# Side-chain changes in an antibody Fv designed against a TrmB domain

The target was the transcription regulator TrmB N-terminal domain-containing protein from Halalkalicoccus.

Target sequence (residues cited without a prefix): MNEKKEYMSNAGRKPRVTDDELIDTIRQLTDTNENIVVTTPEITDELPIAQRSVYDRLIKLNDEERVQKKKVGARAIVWWVNADE

Starting Fv (heavy chain H: and light chain L:, each numbered sequentially): VH: QVQLVQSGAEVVKPGASVKVSCKASGYIIRIYITHWVRQAPGQGLEWIGSILPLLGIMNYAQKFQGRATLTVDTSISTAYMELSRLRSDDTAVYYCTRFVFTPTIRRYVWGKGTTVTVSS VL: DIVMTQTPLSLSVTPGQPASISCKSSQSLVSSYGNTYLSWYLQKPGQSPQSLIYKASNRASGVPDRFSGSGSGTDFTLKISRVEAEDVGVYYCGQSLRGTLTFGSGTKVEIK

Here is the predicted structure of the unmutated complex.
């Protein structure tokens, strides 16, 4: 609830969400949901950035092998982060 | 709304197999973990195993390894638990369940159970 | 395997009095992100189990505030501040760490 105030004060100067924060959000969601994968909308609901930005960032992180993805049907993608070994 | 609707009661003979179904509605079954749990008459809850269909991940309790088989038919949004080489002590109510965490639902949602009776 | 030990096995309570149920796990149920994978369930006679508490201390939707969960790591407690007739049934603790789901043996709660 109150987290969004902080982001609004800095929105025009630096990334509102770092790559590490994005990855952390995925890990926290899989932990909270007691599930291995999460959807783009589920991730977006936890962040102060638009779903298109979340998607574009996740594609970049997937290209860097930091985030895994898989298509679900024709149009949806789920994401996960492998556990640290 | 998330719901799990289970198949009806079964009476089977020792040595046979049984396949119990669990139809999911209100979500995409392929991307979430479904658990199977049973309860013998007068006994506690006993976990059988779990399945995440999308990634082909199945986990089985040691006791059921080799006898239980979990599958999902995503085209009809239905999970299945098959138990083979049945014995009288497999008589139980078999449940499917899933943990749901959304803004409005924060709990395990359970099917109503399927009674399986193993009788000669 | 994580073993869940639940005490007492049965409890007979005068209506309006408190009840307390203990659950111990053989391993810590705390994830690396700080969630505690401990739930409490009530199974009323003739019904499926229903959630009471998730993540050790959070009440599921629609659960009265006379139910509270506490504890962390390996030691957990469910408290009912004033037991009512509708609270009769078997209470289970259960863990869900690492994709498995295992339960305590249950505590039967009856009204005296």
């Amino acid at each position: 609830m109150n987290e969004k105030k902080e982001y609004m004060s800095n929105a025009g100067r630096k990334p509102r969400v770092t790559d590490d924060e994005l990855i952390d959000t995925i890990r926290q969601l899989t932990d909270t949901n007691e599930n291995i994968v999460v959807t783009t909308p589920e991730i977006t609901d936890e962040l102060p950035i638009a779903q298109r930005s979340v998607y574009d960032r996740l594609i970049k992180l997937n290209d860097e092998e930091r985030v895994q993805k898989k298509k679900v049907g024709a149009r949806a993608i789920v994401w996960w982060v492998n556990a640290d070994e | 709304q998330v719901q799990l609707v289970q198949s009806g009661a079964e009476v089977v003979k020792p040595g046979a197999s049984v396949k119990v179904s669990c139809k999911a509605s209100g979500y995409i079954i392929r991307i979430y973990i479904t658990h199977w749990v049973r309860q013998a008459p007068g006994q506690g809850l006993e976990w059988i195993g779990s399945i995440l269909p999308l990634l082909g991940i199945m986990n089985y309790a040691q006791k059921f390894q080799g006898r239980a088989t979990l599958t999902v038919d995503t085209s009809i949004s239905t999970a299945y638990m098959e138990l083979s080489r049945l014995r009288s002590d497999d008589t139980a109510v078999y449940y499917c369940t899933r943990f749901v965490f959304t803004p409005t639902i924060r709990r395990y949602v359970w099917g109503k159970g399927t009674t399986v009776t193993v009788s000669s | 395997d994580i073993v869940m030990t639940q005490t007492p096995l049965s409890l007979s309570v005068t209506p309006g009095q408190p009840a307390s149920i203990s659950c111990k796990s053989s391993q810590s149920l705390v994830s690396s992100y700080g969630n505690t994978y401990l739930s409490w369930y009530l199974q009323k006679p003739g019904q499926s189990p229903q959630s009471l508490i998730y993540k050790a201390s959070n009440r599921a939707s629609g659960v009265p505030d006379r139910f509270s969960g506490s504890g962390s790591g390996t030691d957990f407690t469910l408290k009912i501040s004033r037991v009512e007739a509708e609270d009769v049934g078997v209470y289970y603790c259960g863990q869900s760490l690492r994709g498995t789901l295992t339960f305590g043996s249950g505590t039967k709660v009856e009204i005296k």

All structures and binding outcomes below were computed, and none was measured.

Step 1. Changing H:Tyr108 to Trp in CDR-H3 was predicted to destabilize the complex greatly. The tyrosine had hydrogen-bonded to Glu34, in a target loop. The variant could not be placed reliably on the target, so the cause remained uncertain.

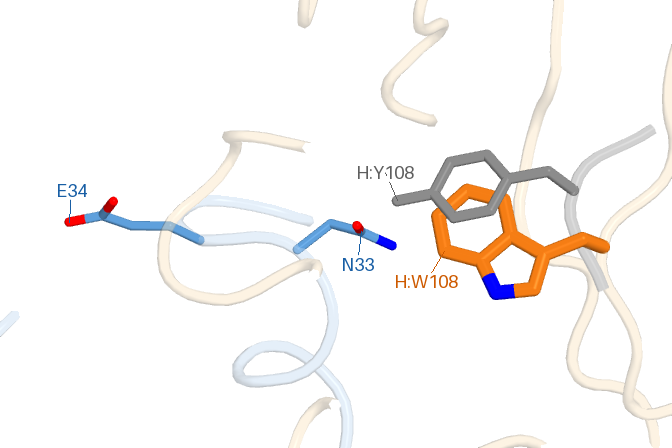
H:Tyr108 to Trp near Asn33 and Glu34, with the old side chain gray, the new one orange and target residues blue. Dashes in these pictures mark polar contacts in a single prediction; the text goes by what most predictions agree on, which may be fewer bonds.

Step 2. L:Ser32 to Arg and L:Tyr37 to Phe, both in CDR-L1, gave a better predicted binder, which became the parent sequence. Neither residue at L:32 made lasting contact with the target. L:Phe37 still lay against Asp31 and Glu34 but lacked the tyrosine's hydrogen bonds to Asp31, and L:Tyr33 lost its bond to Arg27. These losses did not explain the gain, which could not be assigned to either change.

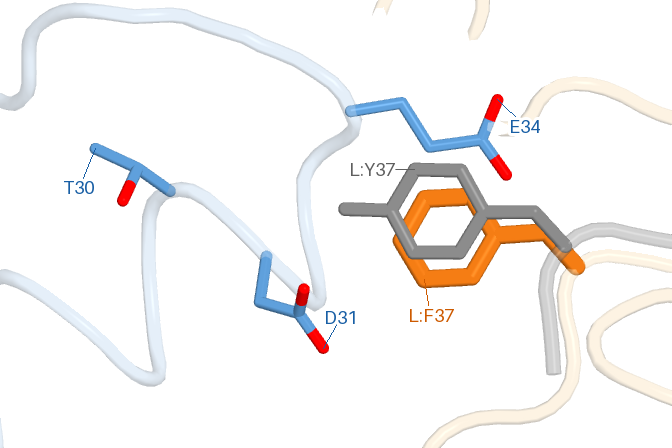
L:Tyr37 to Phe beside Thr30, Asp31 and Glu34.

Step 3. H:Leu52 to Val in CDR-H2, together with L:Asn35 to Lys in CDR-L1, was expected to hurt binding severely. The leucine had rested on Ile36, and the asparagine had hydrogen-bonded to Asp31 and Thr32 in a target helix. No dependable binding mode emerged. Valine may have been too short, or lysine too long for the close polar fit.

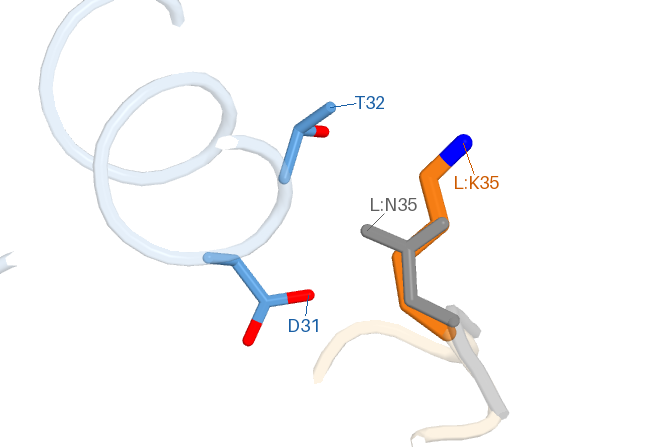
L:Asn35 to Lys, overlaid on the parent's pose, with Asp31 and Thr32.

Step 4. With L:Tyr33 to Phe in CDR-L1 and L:Lys55 to Thr in CDR-L2, the Fv was predicted to bind far worse. The ring at L:33 stayed against Arg27 and Asp31. Threonine, however, lost the lysine's salt bridge with Glu34, its packing on Thr32 and its hydrogen bond to the Thr32 backbone. This made L:55 the likelier cause, although it was not tested alone. New CDR-H3 contacts with Leu29, Asp45 and Glu46 apparently did not compensate.

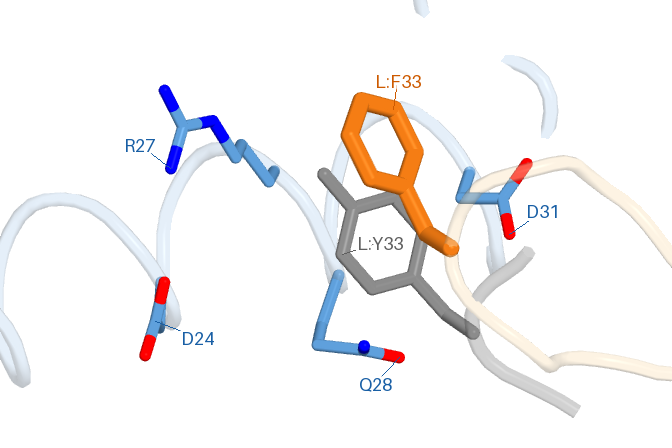
L:Tyr33 to Phe among Asp24, Arg27, Gln28 and Asp31.

Step 5. H:Tyr32 to Gly in CDR-H1 produced a much poorer predicted binder. The tyrosine had hydrogen-bonded to Glu42, and without it the docking was uncertain. Glycine removed both ring and hydroxyl and may also have loosened the loop.

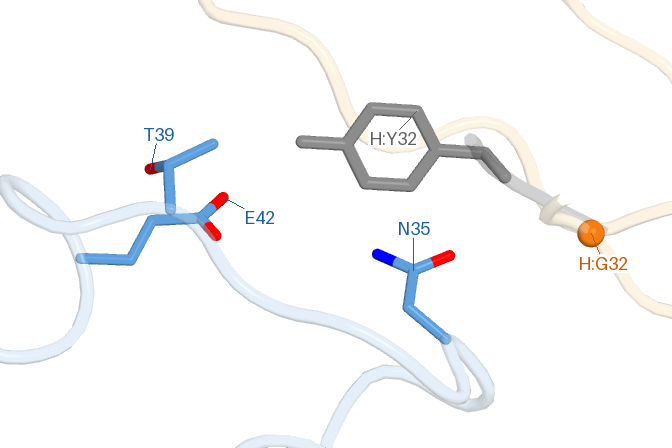
H:Tyr32 to Gly near Asn35, Thr39 and Glu42.

Step 6. L:Ser31 to Glu in CDR-L1 was predicted to destabilize the complex strongly. Serine had hydrogen-bonded to Asp31, and the variant had no trustworthy pose. Replacing a small hydrogen-bond donor probably cost that bond, while also setting one acid against another.

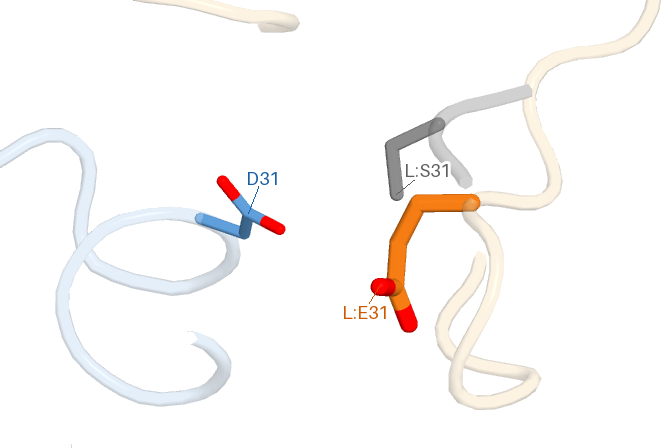
L:Ser31 to Glu beside Asp31.

Step 7. Combining H:Leu54 to Pro in CDR-H2 with L:Ser31 to Ile was expected to hurt binding greatly. The leucine had packed on Val37 and Lys70, whereas proline lay on Val72 and Val78 and made a backbone hydrogen bond to Lys70. Neighboring CDR-H1 contacts also shifted. Isoleucine touched Asp31 but could not hydrogen-bond to it, again suggesting a need for a donor at L:31, though proline may have shared the blame.

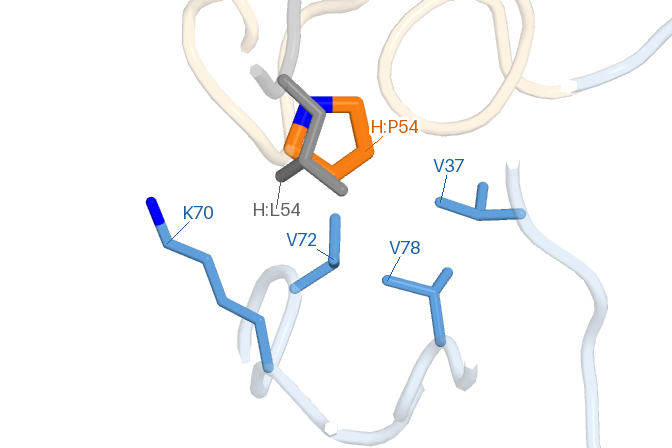
H:Leu54 to Pro with Val37, Lys70, Val72 and Val78.

Step 8. L:Gly99 to Asn in CDR-L3 was predicted to stabilize the complex and was carried into the parent sequence. Glycine had made no persistent contact, whereas asparagine reached Ile36. Covering more of this hydrophobic residue plausibly outweighed a new approach of like charges between L:Arg32 and Arg27.

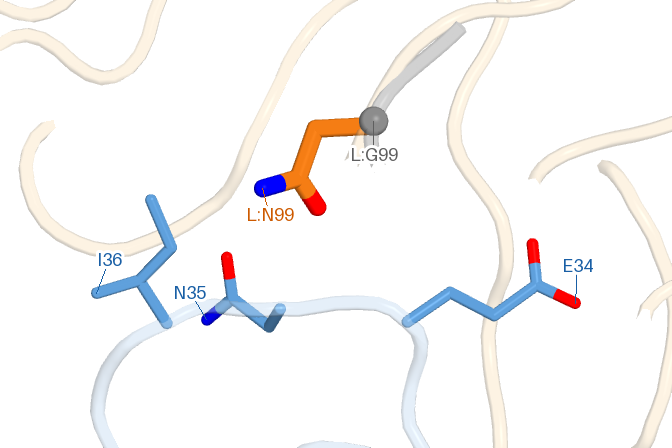
L:Gly99 to Asn near Glu34, Asn35 and Ile36.

Step 9. H:Tyr32 to Gly, repeated in the new parent sequence, was again predicted to bind far worse. Here the tyrosine had only grazed Asn35 and Glu42, yet its removal still left the binding mode unresolved. The ring may therefore have supported the loop's shape in addition to contacting the target.

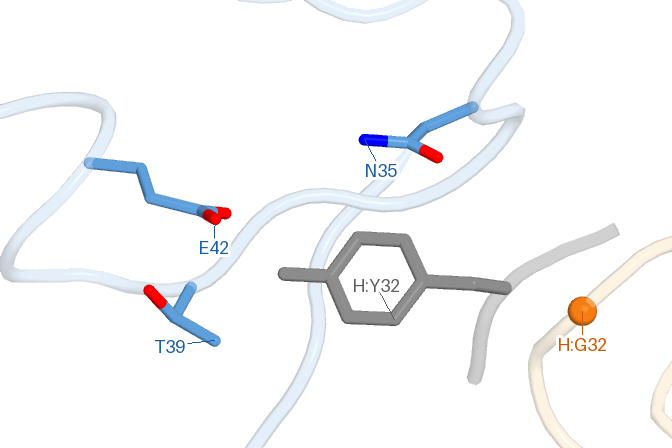
H:Tyr32 to Gly with Asn35, Thr39 and Glu42.

Step 10. H:Pro53 to Ala in CDR-H2, paired with H:Tyr108 to Trp, yielded a better predicted binder, and both changes were kept. Position H:53 stayed clear of the target. Tryptophan only brushed Glu34, to which tyrosine had hydrogen-bonded, and H:Ile33 lost its backbone bond to Asn35, so the contacts did not account for the gain. The contrast with step 1 suggested that the effect of tryptophan depended on H:Ala53 or on the light-chain changes adopted since.

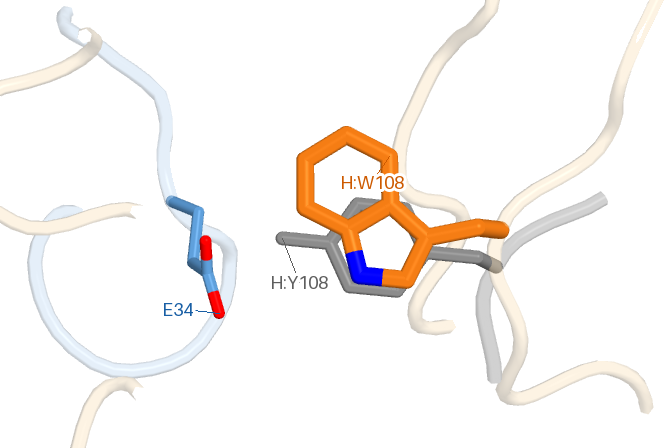
H:Tyr108 to Trp beside Glu34.

Step 11. L:Arg98 to Asn in CDR-L3 left predicted binding essentially unchanged, and the parent sequence was retained. Neither side chain engaged the target consistently, which probably explained the tolerance.

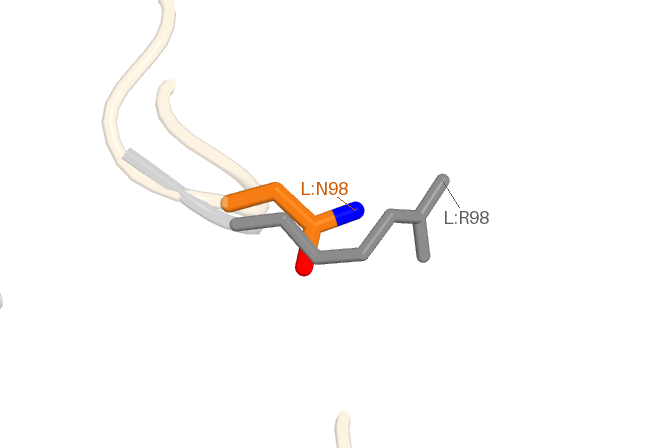
L:Arg98 to Asn, with no target residue near enough to show.

Step 12. Changing H:Ile57 to Gly in CDR-H2 was expected to hurt binding severely. Isoleucine had packed against Ile36, which glycine could not reach. Although H:Ile33 regained its backbone bond to Asn35, the lost hydrophobic cover seemed to matter more.

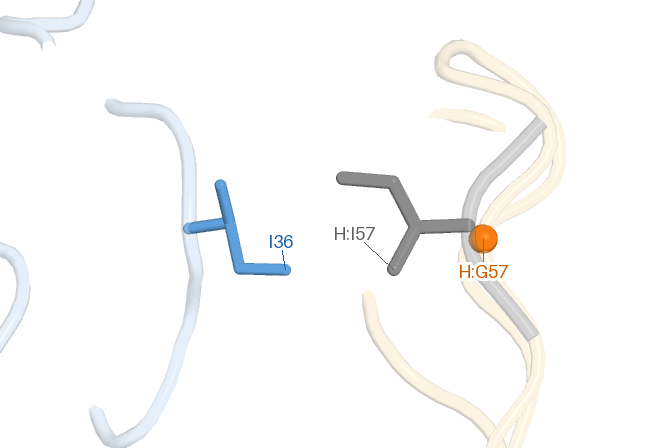
H:Ile57 to Gly next to Ile36.

Step 13. L:Ser96 to Tyr in CDR-L3 made a far poorer predicted binder. Serine's hydrogen bond to Glu34 gave way to simple packing. H:His35 gained a bond to Glu34, but H:Ile31 lost its backbone bond to Asn35, H:Ile57 left Ile36, and L:Phe37 left Glu34. The large ring probably crowded a site suited to a small hydroxyl side chain.

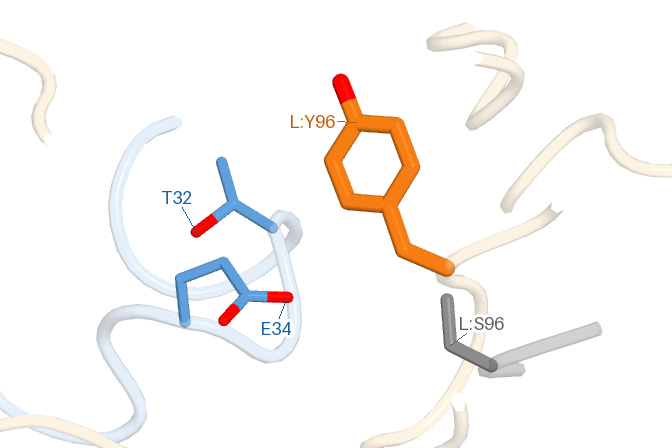
L:Ser96 to Tyr with Thr32 and Glu34.

Step 14. The variant with H:Arg30 to Glu in CDR-H1 and H:Phe99 to Trp in CDR-H3 was predicted to bind worse. Glutamate kept the contact with Val72 and added a salt bridge with Arg75, while tryptophan kept Glu34 but lost Asn33. The light chain gained contacts, but H:Ile31 lost its bond to Asn35, H:Phe101 left Thr32, and H:Ile28 left Val72. The bulkier ring may have displaced the target loop, though the changes were not separated.

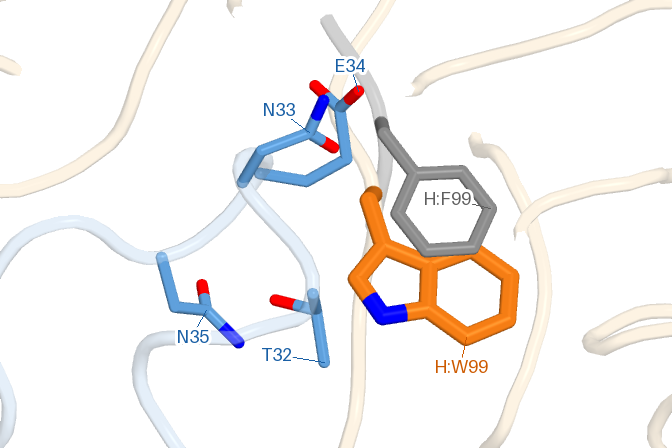
H:Phe99 to Trp beside Thr32, Asn33, Glu34 and Asn35.

Step 15. H:Leu54 to Val was predicted to stabilize the complex and was adopted. Valine preserved the backbone hydrogen bond and packing with Lys70, and touched Val37 in place of Val72. H:Ile28 also moved off Val72. The shorter, branched side chain may have fitted more snugly beside the target strand.

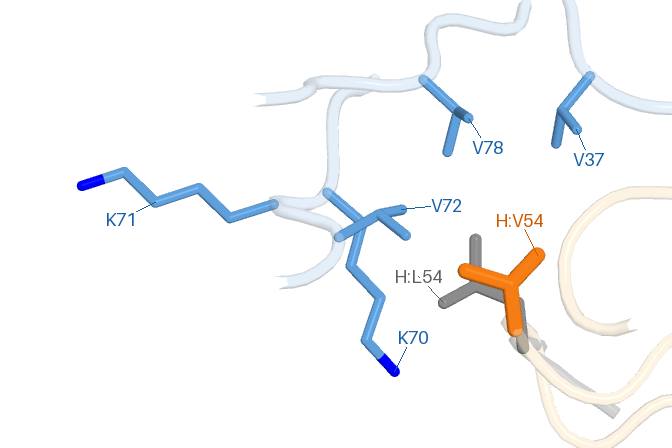
H:Leu54 to Val among Val37, Lys70, Lys71, Val72 and Val78.

The step 15 design was the best overall, with a confidently modelled interface and far better predicted binding than the starting Fv. It carried H:Ala53, H:Val54, H:Trp108, L:Arg32, L:Phe37 and L:Asn99.

Final sequence: VH: QVQLVQSGAEVVKPGASVKVSCKASGYIIRIYITHWVRQAPGQGLEWIGSILAVLGIMNYAQKFQGRATLTVDTSISTAYMELSRLRSDDTAVYYCTRFVFTPTIRRWVWGKGTTVTVSS VL: DIVMTQTPLSLSVTPGQPASISCKSSQSLVSRYGNTFLSWYLQKPGQSPQSLIYKASNRASGVPDRFSGSGSGTDFTLKISRVEAEDVGVYYCGQSLRNTLTFGSGTKVEIK

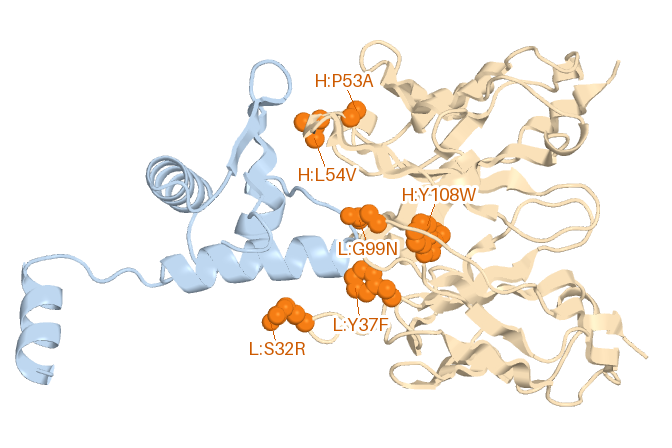
The final complex, with the target pale blue, the Fv pale orange and side chains differing from the start as orange spheres.

Around Asp31, Thr32 and Glu34, the predictions favored compact hydrogen-bond donors (L:Ser31, L:Asn35 and L:Ser96) and the long, positive L:Lys55. Aromatic rings at L:33, L:37, H:99 and H:101 packed along the same stretch, and H:Tyr32 reached Glu42. Ile36 was best covered by aliphatic H:Ile33, H:Leu52 and H:Ile57, joined by L:Asn99. Further aliphatic residues, H:Ile31, H:Val54 and H:Leu55, met Val37, Val72, Val78 and Trp80, with backbone bonds to Asn35 and Lys70. The predictions argued against glycine at H:32 or H:57, an acid facing Asp31 and a bulky ring at L:96. On the weaker evidence of paired changes, they also disfavored shortening H:Leu52 or L:Lys55, lengthening L:Asn35 and enlarging H:Phe99.